The target is a thiamine-binding protein domain-containing protein, or possibly just one domain of it. The site is a stretch of helix, a short loop and the strand that follows, and the binder was a nanobody.

Target sequence: MATADLTIIGLGRPDASAREYIAAVQRRLAAQDRVKFQMHAMGTSLEGETADVLALVGELHAVPFELGIPRVYTVLKLDERRDKPGQTLDDKVRSVEELLKED

Starting nanobody: QLQLVESGGGLVQAGGSMRLSCAASGFSSGIIIGWHRQAPGKQRELVAKIFDDVTNYDDSVKGRFTISRDNTKNTVYLQMNSLKVEDTAVYYCAARDLRSPWGFAYWGQGTQVTVSS

Backbone model:
Amino acid sequence: MATADLTIIGLGRPDASAREYIAAVQRRLAAQDRVKFQMHAMGTSLEGETADVLALVGELHAVPFELGIPRVYTVLKLDERRDKPGQTLDDKVRSVEELLKED
Amino acid sequence: QLQLVESGGGLVQAGGSMRLSCAASGFSSGIIIGWHRQAPGKQRELVAKIFDDVTNYDDSVKGRFTISRDNTKNTVYLQMNSLKVEDTAVYYCAARDLRSPWGFAYWGQGTQVTVSS
């Protein structure tokens, strides 16, 4: 199981709107159920089996190319923990909040 | 105020057809609409969902059910053909914003579909 944060930036086509390839990415995310996701202002949070997350990232990275954008810069922050199976993004936030209460 | 109202349910014989409607109001862009069902004594399950022009179906209904959207009426439809007794359930329309946590957060009241043999 992995949690991740993903940012995809298309480059090198100044007449292309970011909205166009972002919408295509949104459709690809909505079309699958293997990886949980939540979009936010700075990117997309992902949660799922590590292999599924990495496969989806590769697929999403390719989306701007399908729209004729010649260069894609993608940032992936990937976290996989094998000593606490089944940990979620909500569990990580809750764990930090519990530590902060121990002042 | 975000609201979902289902209609179109009722009694139908096995092999028949029925169309459910979900009137959706108060939603902005970036919304997934899904039809779910809950049979007596069973957990609620996703049947079909639609985002923009992208649709997905549970395997148990592929080829028999079609989800569609009329953007001019802000309405999502579920066309159910070749109905089986096993399709008997309360059908719920639900919505999820892509920017919200995973899962459908907005739910209609439900409409009963009963398929008789």
């Amino acid at each position: 199981m992995a949690t991740a944060d993903l940012t995809i930036i298309g480059l090198g086509r100044p007449d292309a709107s970011a909205r166009e390839y972002i919408a295509a990415v949104q459709r690809r995310l909505a079309a699958q159920d293997r990886v949980k996701f939540q979009m936010h202002a700075m990117g997309t949070s992902l949660e799922g089996e590590t292999a599924d997350v990495l496969a989806l990232v590769g697929e999403l990275h390719a989306v701007p190319f399908e729209l004729g954008i010649p260069r894609v810069y993608t940032v992936l922050k990937l976290d996989e923990r094998r000593d606490k199976p089944g940990q979620t993004l909500d569990d990580k936030v809750r764990s930090v909040e519990e530590l902060l209460k121990e002042d | 105020q975000l609201q979902l109202v289902e209609s179109g349910g009722g009694l139908v014989q096995a092999g028949g057809s029925m169309r459910l409607s979900c009137a959706a109001s108060g939603f902005s862009s970036g919304i997934i609409i899904g039809w779910h069902r809950q049979a007596p004594g069973k957990q609620r399950e996703l049947v079909a969902k639609i985002f923009d022009d992208v649709t997905n179906y549970d395997d148990s209904v592929k080829g028999r059910f079609t989800i569609s959207r009329d953007n001019t009426k802000n309405t999502v439809y579920l066309q159910m053909n070749s109905l089986k007794v096993e399709d008997t359930a309360v059908y719920y329309c639900a919505a999820r914003d892509l920017r919200s946590p995973w899962g459908f957060a907005y739910w209609g009241q439900g409409t009963q579909v009963t398929v008789s043999s």

Every structure and effect described here was computed, with a prediction model rating each interface, and none was measured. Residues are numbered sequentially along each chain, with no antibody numbering scheme.

At the start, the nanobody's CDR2 loop lay against the target's helix and loop, pairing charges with target Arg27 and Asp33. CDR1 touched the helix, and CDR3 followed the target's strand from Lys36 to Met39. This was the first working design.

The first variant combined V54L in CDR2 with S100R in CDR3, and predicted affinity was far lower. Val54 had rested against target Arg27 and Ala31, while Ser100 only grazed the strand. Leucine may have crowded the helix, but the variant could not be placed reliably, and either swap could have been responsible.

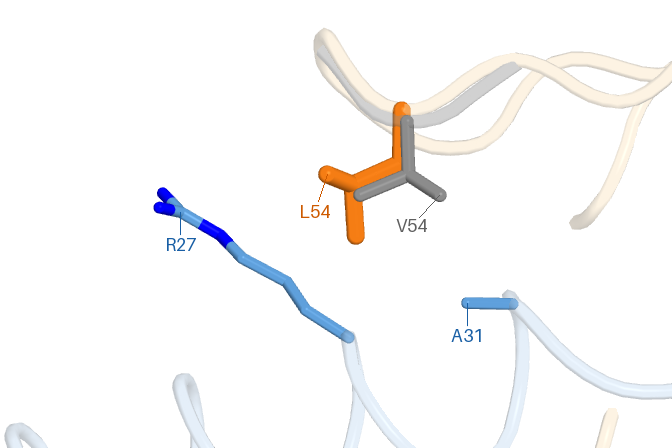
V54L overlaid on the earlier pose, with the old side chain gray, the new one orange and target Arg27 and Ala31 blue. The close-ups each come from a single predicted structure, whose polar contacts are dashed; the text follows the consensus of the predictions, so the two can differ.

With F51N in CDR2 and W102Q in CDR3, the modelled interface deteriorated sharply. Phe51 had covered target Gln26, Arg27 and Ala30, and Trp102 had lain against target Lys36 and Phe37. Small polar amides probably could not replace those broad aromatic faces.

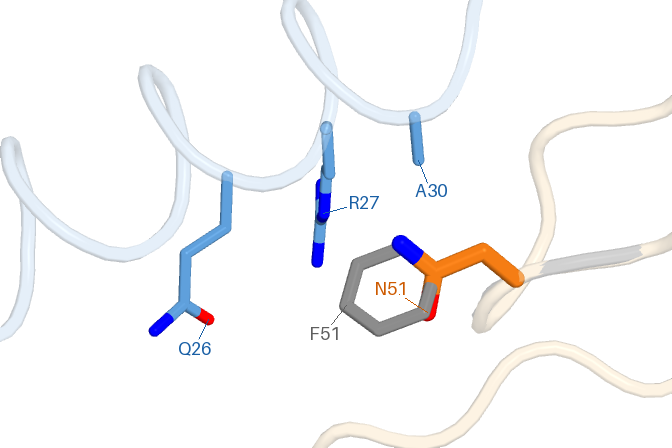
F51N on the earlier pose, beside target Gln26, Arg27 and Ala30.

K49L and V54I, both in CDR2, gave much lower predicted affinity. Lys49 had formed a salt bridge with target Asp33 and a hydrogen bond to the backbone of target Ala30. A leucine side chain can do neither, and no dependable pose emerged.

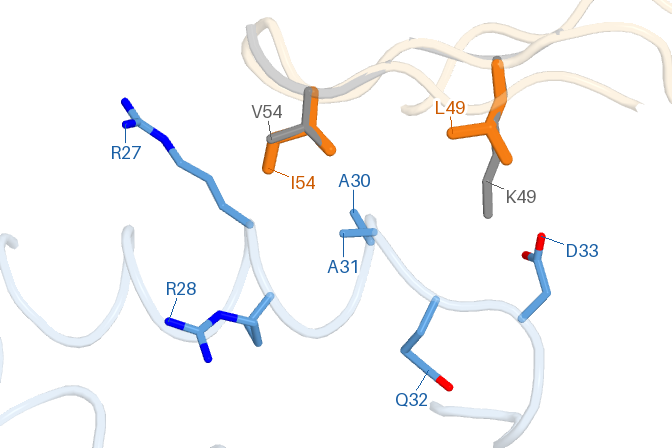
K49L and V54I on the earlier pose, near target Arg27, Ala30, Ala31 and Asp33.

Next came N56A in CDR2 and L98I in CDR3, and the modelled interface improved. Alanine gave up asparagine's hydrogen bond to the backbone of target Ala31. Like leucine, Ile98 nestled against target Gln26, Phe37 and Met39, with a main-chain hydrogen bond to Met39. The binder's Arg99 and Pro101 lost some packing on the strand.

These contacts do not explain the gain, though isoleucine's preference for an extended backbone may have helped. This variant became the working design.

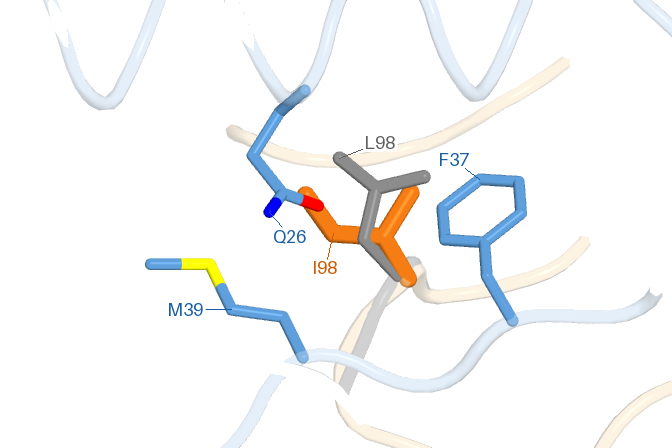
L98I among target Gln26, Phe37 and Met39.

The CDR3 swaps R96L and R99F left predicted affinity far lower. Arg96 had hydrogen-bonded to the backbone of target Phe37, which leucine's side chain cannot do. Arg99 had bonded to target Gln38 through its own backbone, so the cost of changing its side chain was less clear.

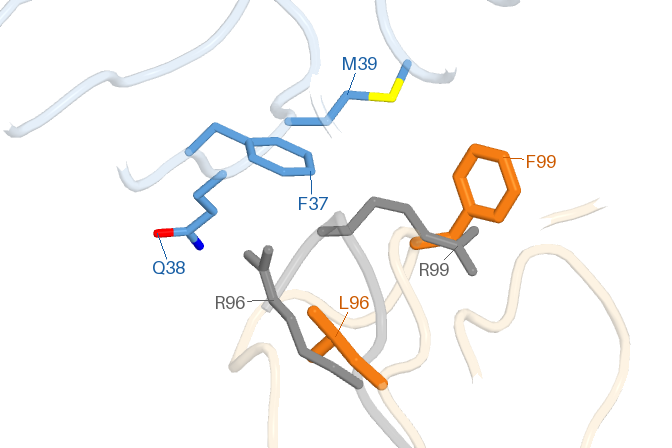
R96L and R99F on the earlier pose, along target Phe37, Gln38 and Met39.

When R96Y was paired with W102F, the modelled interface deteriorated severely. Both original residues had contacted target Phe37. Tyrosine lacks arginine's charge and flexible reach, and phenylalanine is smaller than tryptophan, so either might have loosened the hold on the strand.

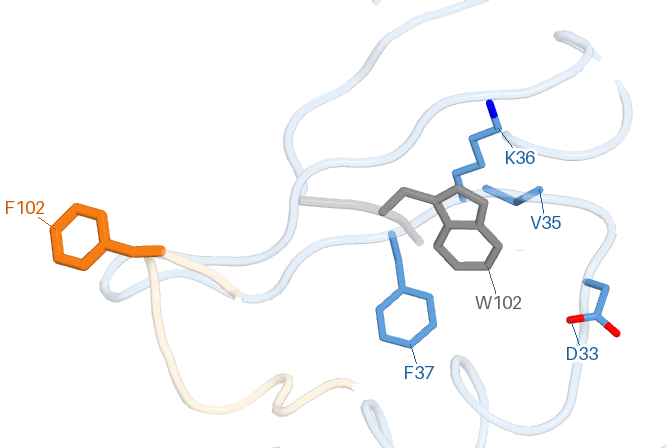
W102F on the earlier pose, near target Asp33, Lys36 and Phe37.

F51Y with W102D lowered predicted affinity, though less drastically. Tyr51 kept the ring's helix contacts and added a hydrogen bond to target Gln26, while Asp102 made no lasting contact. The binder's Lys49, Asp53 and Arg96 gained contacts too, which suggests that losing tryptophan outweighed the additions.

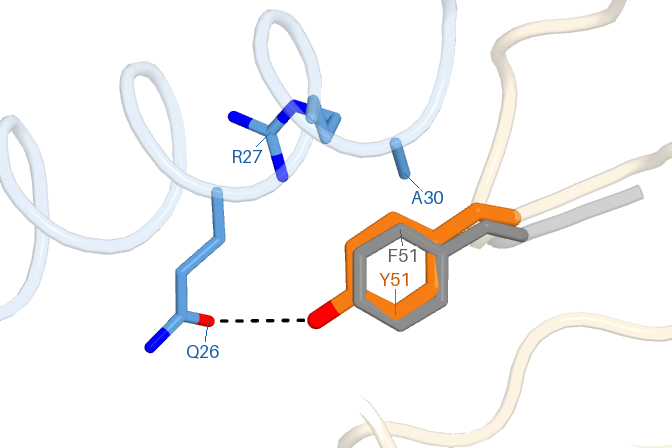
F51Y against target Gln26, Arg27 and Ala30.

A variant carrying P101E and W102F in CDR3 had far lower predicted affinity. Pro101 had only brushed target Gln38, but its rigid ring may have shaped the loop. The smaller aromatic at 102 was an equally plausible cause.

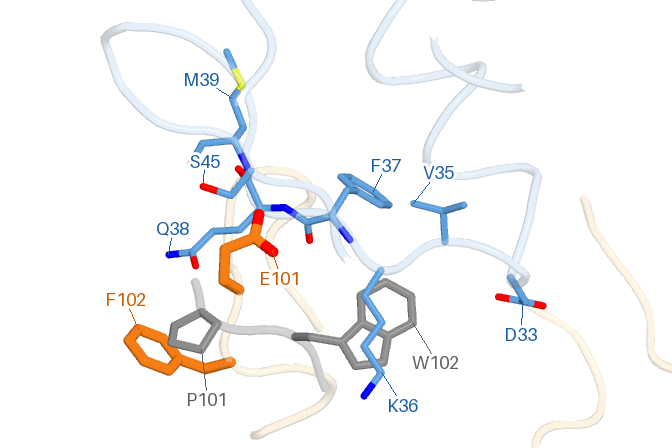
P101E and W102F on the earlier pose, near target Lys36, Phe37 and Gln38.

Combining R99G with W102F made the modelled interface deteriorate steeply. Glycine could in principle keep the backbone bond to target Gln38, but it may have made CDR3 too flexible. Suspicion again fell on W102F, although it was never tested alone.

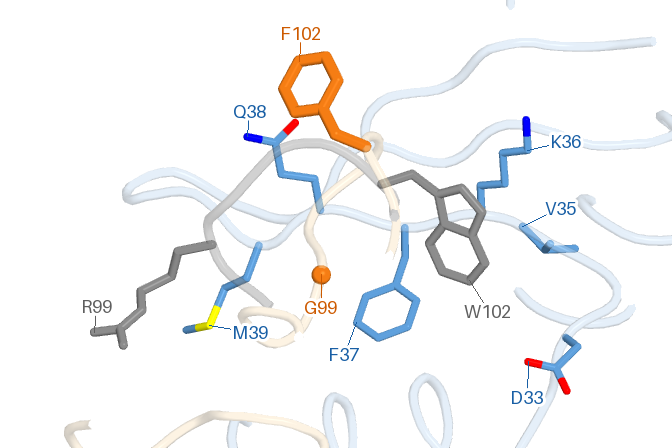
R99G and W102F on the earlier pose, along target Lys36 to Met39.

After K49W and S100N, predicted affinity was much lower. In the working design, Lys49 bonded to the backbone of target Ala30 and Gln32 and paired with Asp33, whereas Ser100 hardly reached the target. Replacing that positive charge with a bulky ring seemed the likelier problem.

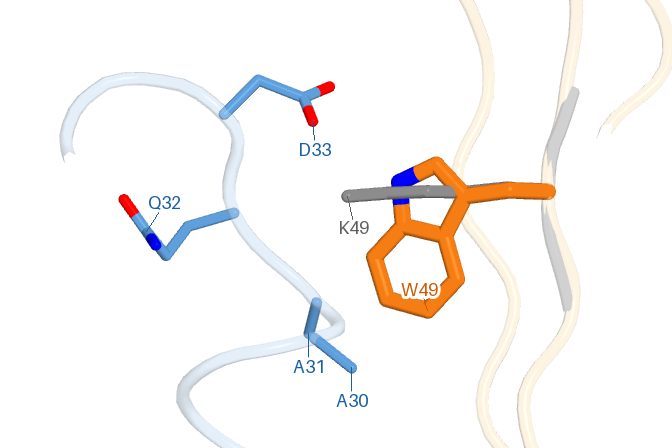
K49W on the earlier pose, beside target Ala30 to Asp33.

K49V with P101Q also sent predicted affinity far lower. Valine is short and uncharged, with no way to pair with target Asp33, and glutamine removed proline's constraint on CDR3. Without a trustworthy pose, the new contacts remained unknown.

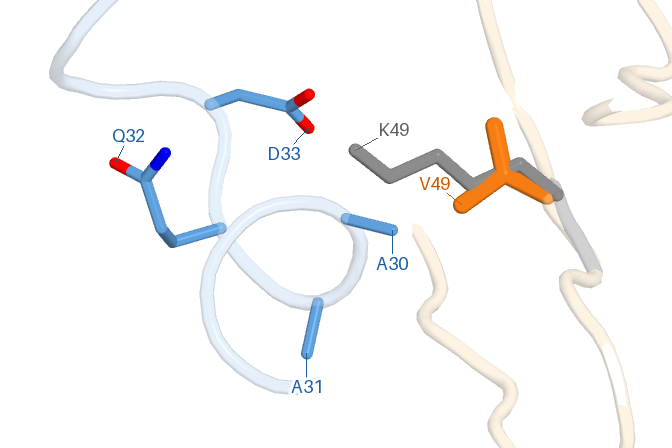
K49V on the earlier pose, facing target Ala30 to Asp33.

D52W and A56F changed CDR2, and predicted affinity was higher. Where Ala56 had scarcely reached target Ala31, Phe56 spread across Ala31, Gln32 and Asp33. Trp52 lost aspartate's salt bridge and packing with target Arg27, but the binder's Asp53 took up the charge pairing. The binder's Lys49 lost its bond to target Ala30 and gained packing against Asp33.

Fuller coverage of the target loop was a plausible source of the gain, though neither swap was isolated. Both were carried into the working design.

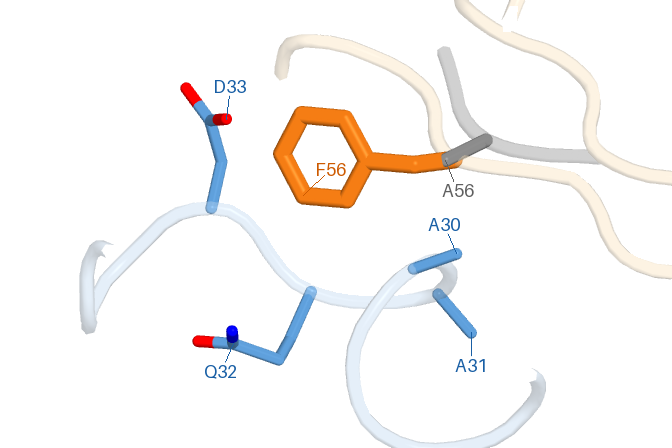
A56F beside target Ala30, Ala31, Gln32 and Asp33.

On that background, D53Q and F56Q made the modelled interface deteriorate greatly. Together they removed the charge facing target Arg27 and the ring covering the target loop. Neutral, flexible glutamine was probably a poor substitute in one or both roles.

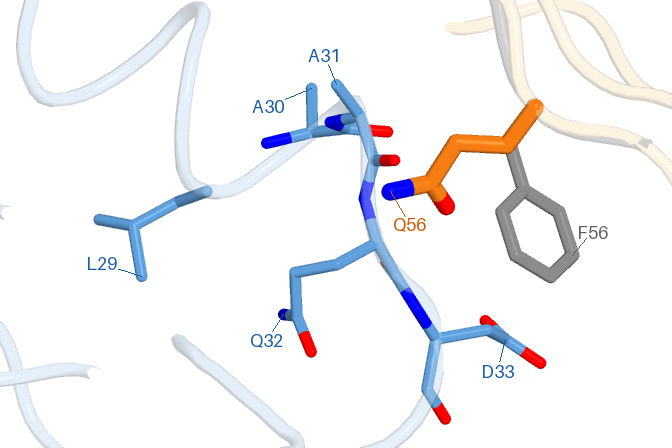
F56Q on the earlier pose, near target Ala31, Gln32 and Asp33.

For V54I with P101L, predicted affinity was far lower. Isoleucine adds just one carbon where Val54 met target Arg27 and Ala31. That spot may have been tight, or CDR3 may have needed its proline despite its marginal contact with target Gln38.

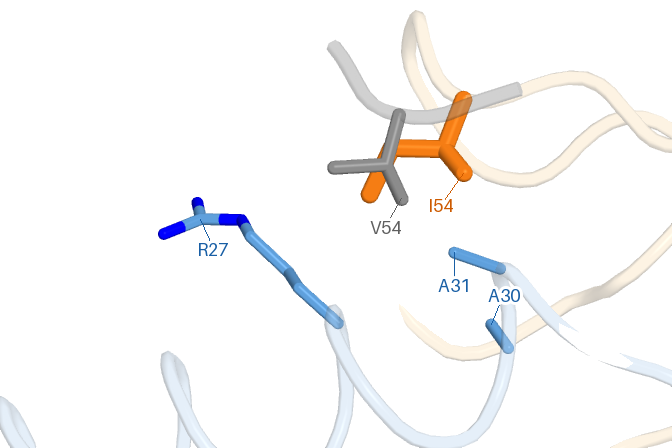
V54I with target Arg27, Ala30 and Ala31.

V54E and W102Q followed, and the modelled interface deteriorated badly. Glutamate might have paired with target Arg27, but it also put a charge where valine had touched nonpolar Ala31. Glutamine removed the large ring that by then lay across target Asp33, Lys36 and Phe37.

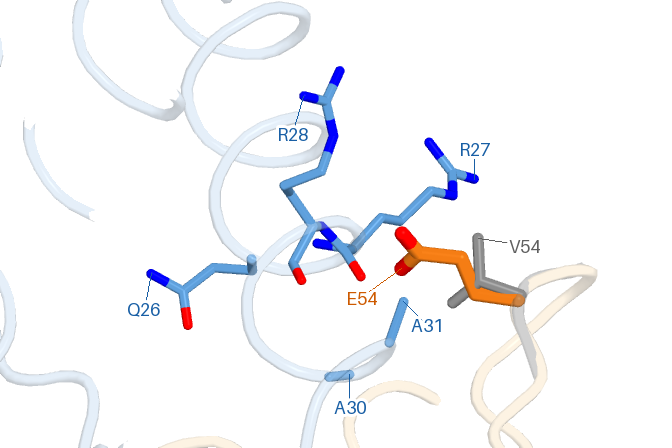
V54E on the earlier pose, near target Arg27, Arg28 and Ala31.

Swapping I32F in CDR1 and I98L in CDR3 gave much lower predicted affinity. The binder's Ile32 had sat against target Ala30, and Ile98 against target Gln26, Phe37 and Met39. Since leucine had made those same contacts at 98 in the starting design, crowding by the new phenylalanine seemed the stronger suspect.

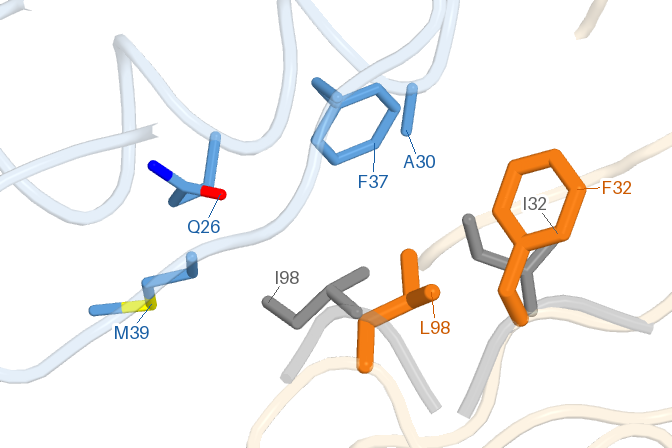
I32F and I98L on the earlier pose, with target Gln26, Ala30, Phe37 and Met39.

With F56V and R99W, the modelled interface deteriorated sharply. Valine probably could not span target Ala31 to Asp33 as Phe56 had. Yet alanine had been tolerated there, so bulky Trp99 may also have disturbed the backbone bond to target Gln38.

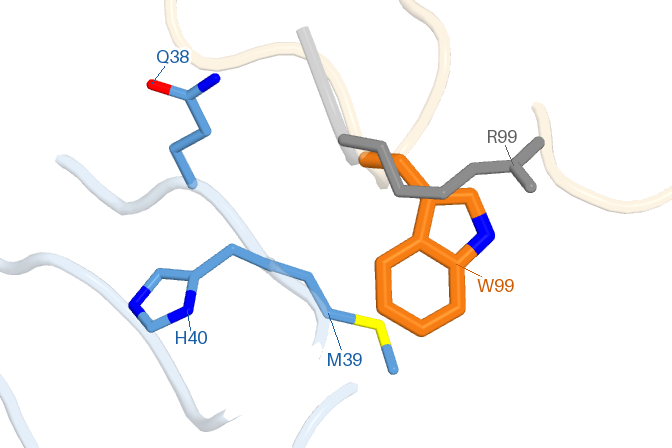
R99W on the earlier pose, beside target Gln38, Met39 and His40.

The best design overall carried D52W, N56F (by way of alanine) and L98I. Its interface was modelled with confidence, and its predicted affinity was far higher than the starting nanobody's.

Final nanobody: QLQLVESGGGLVQAGGSMRLSCAASGFSSGIIIGWHRQAPGKQRELVAKIFWDVTFYDDSVKGRFTISRDNTKNTVYLQMNSLKVEDTAVYYCAARDIRSPWGFAYWGQGTQVTVSS

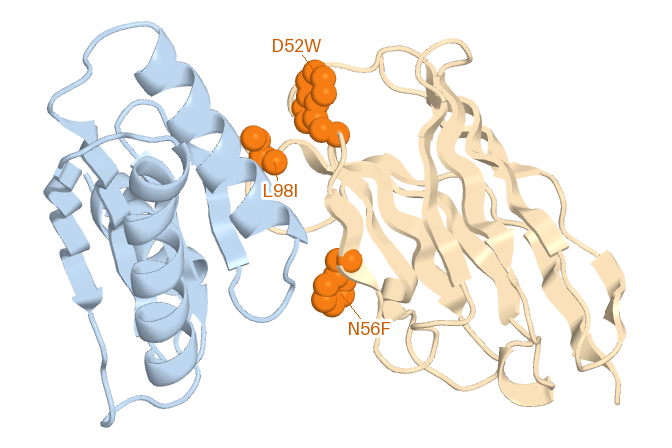
The whole final complex, with the target pale blue, the binder pale orange and side chains that differ from the start as orange spheres.

Against this target's helix and loop, the predictions favor a binder with compact hydrophobic residues at 32 and 54 and aromatic rings at 51 and 56. They also favor matched charges, with Lys49 facing target Asp33 and an aspartate, here Asp53, facing target Arg27. Along the strand, they favor Ile98 for packing and main-chain pairing, hydrogen bonds from Arg96 and the backbone of Arg99, and the full ring of Trp102.

The changes to avoid are removing the charge at binder position 49, enlarging 32 or 54, shrinking Trp102, and replacing CDR3's arginines or proline. Because swaps always came in pairs, these remain inferences, best supported at 49, 54, 101 and 102, where different replacements with different partners all came with lower predicted affinity.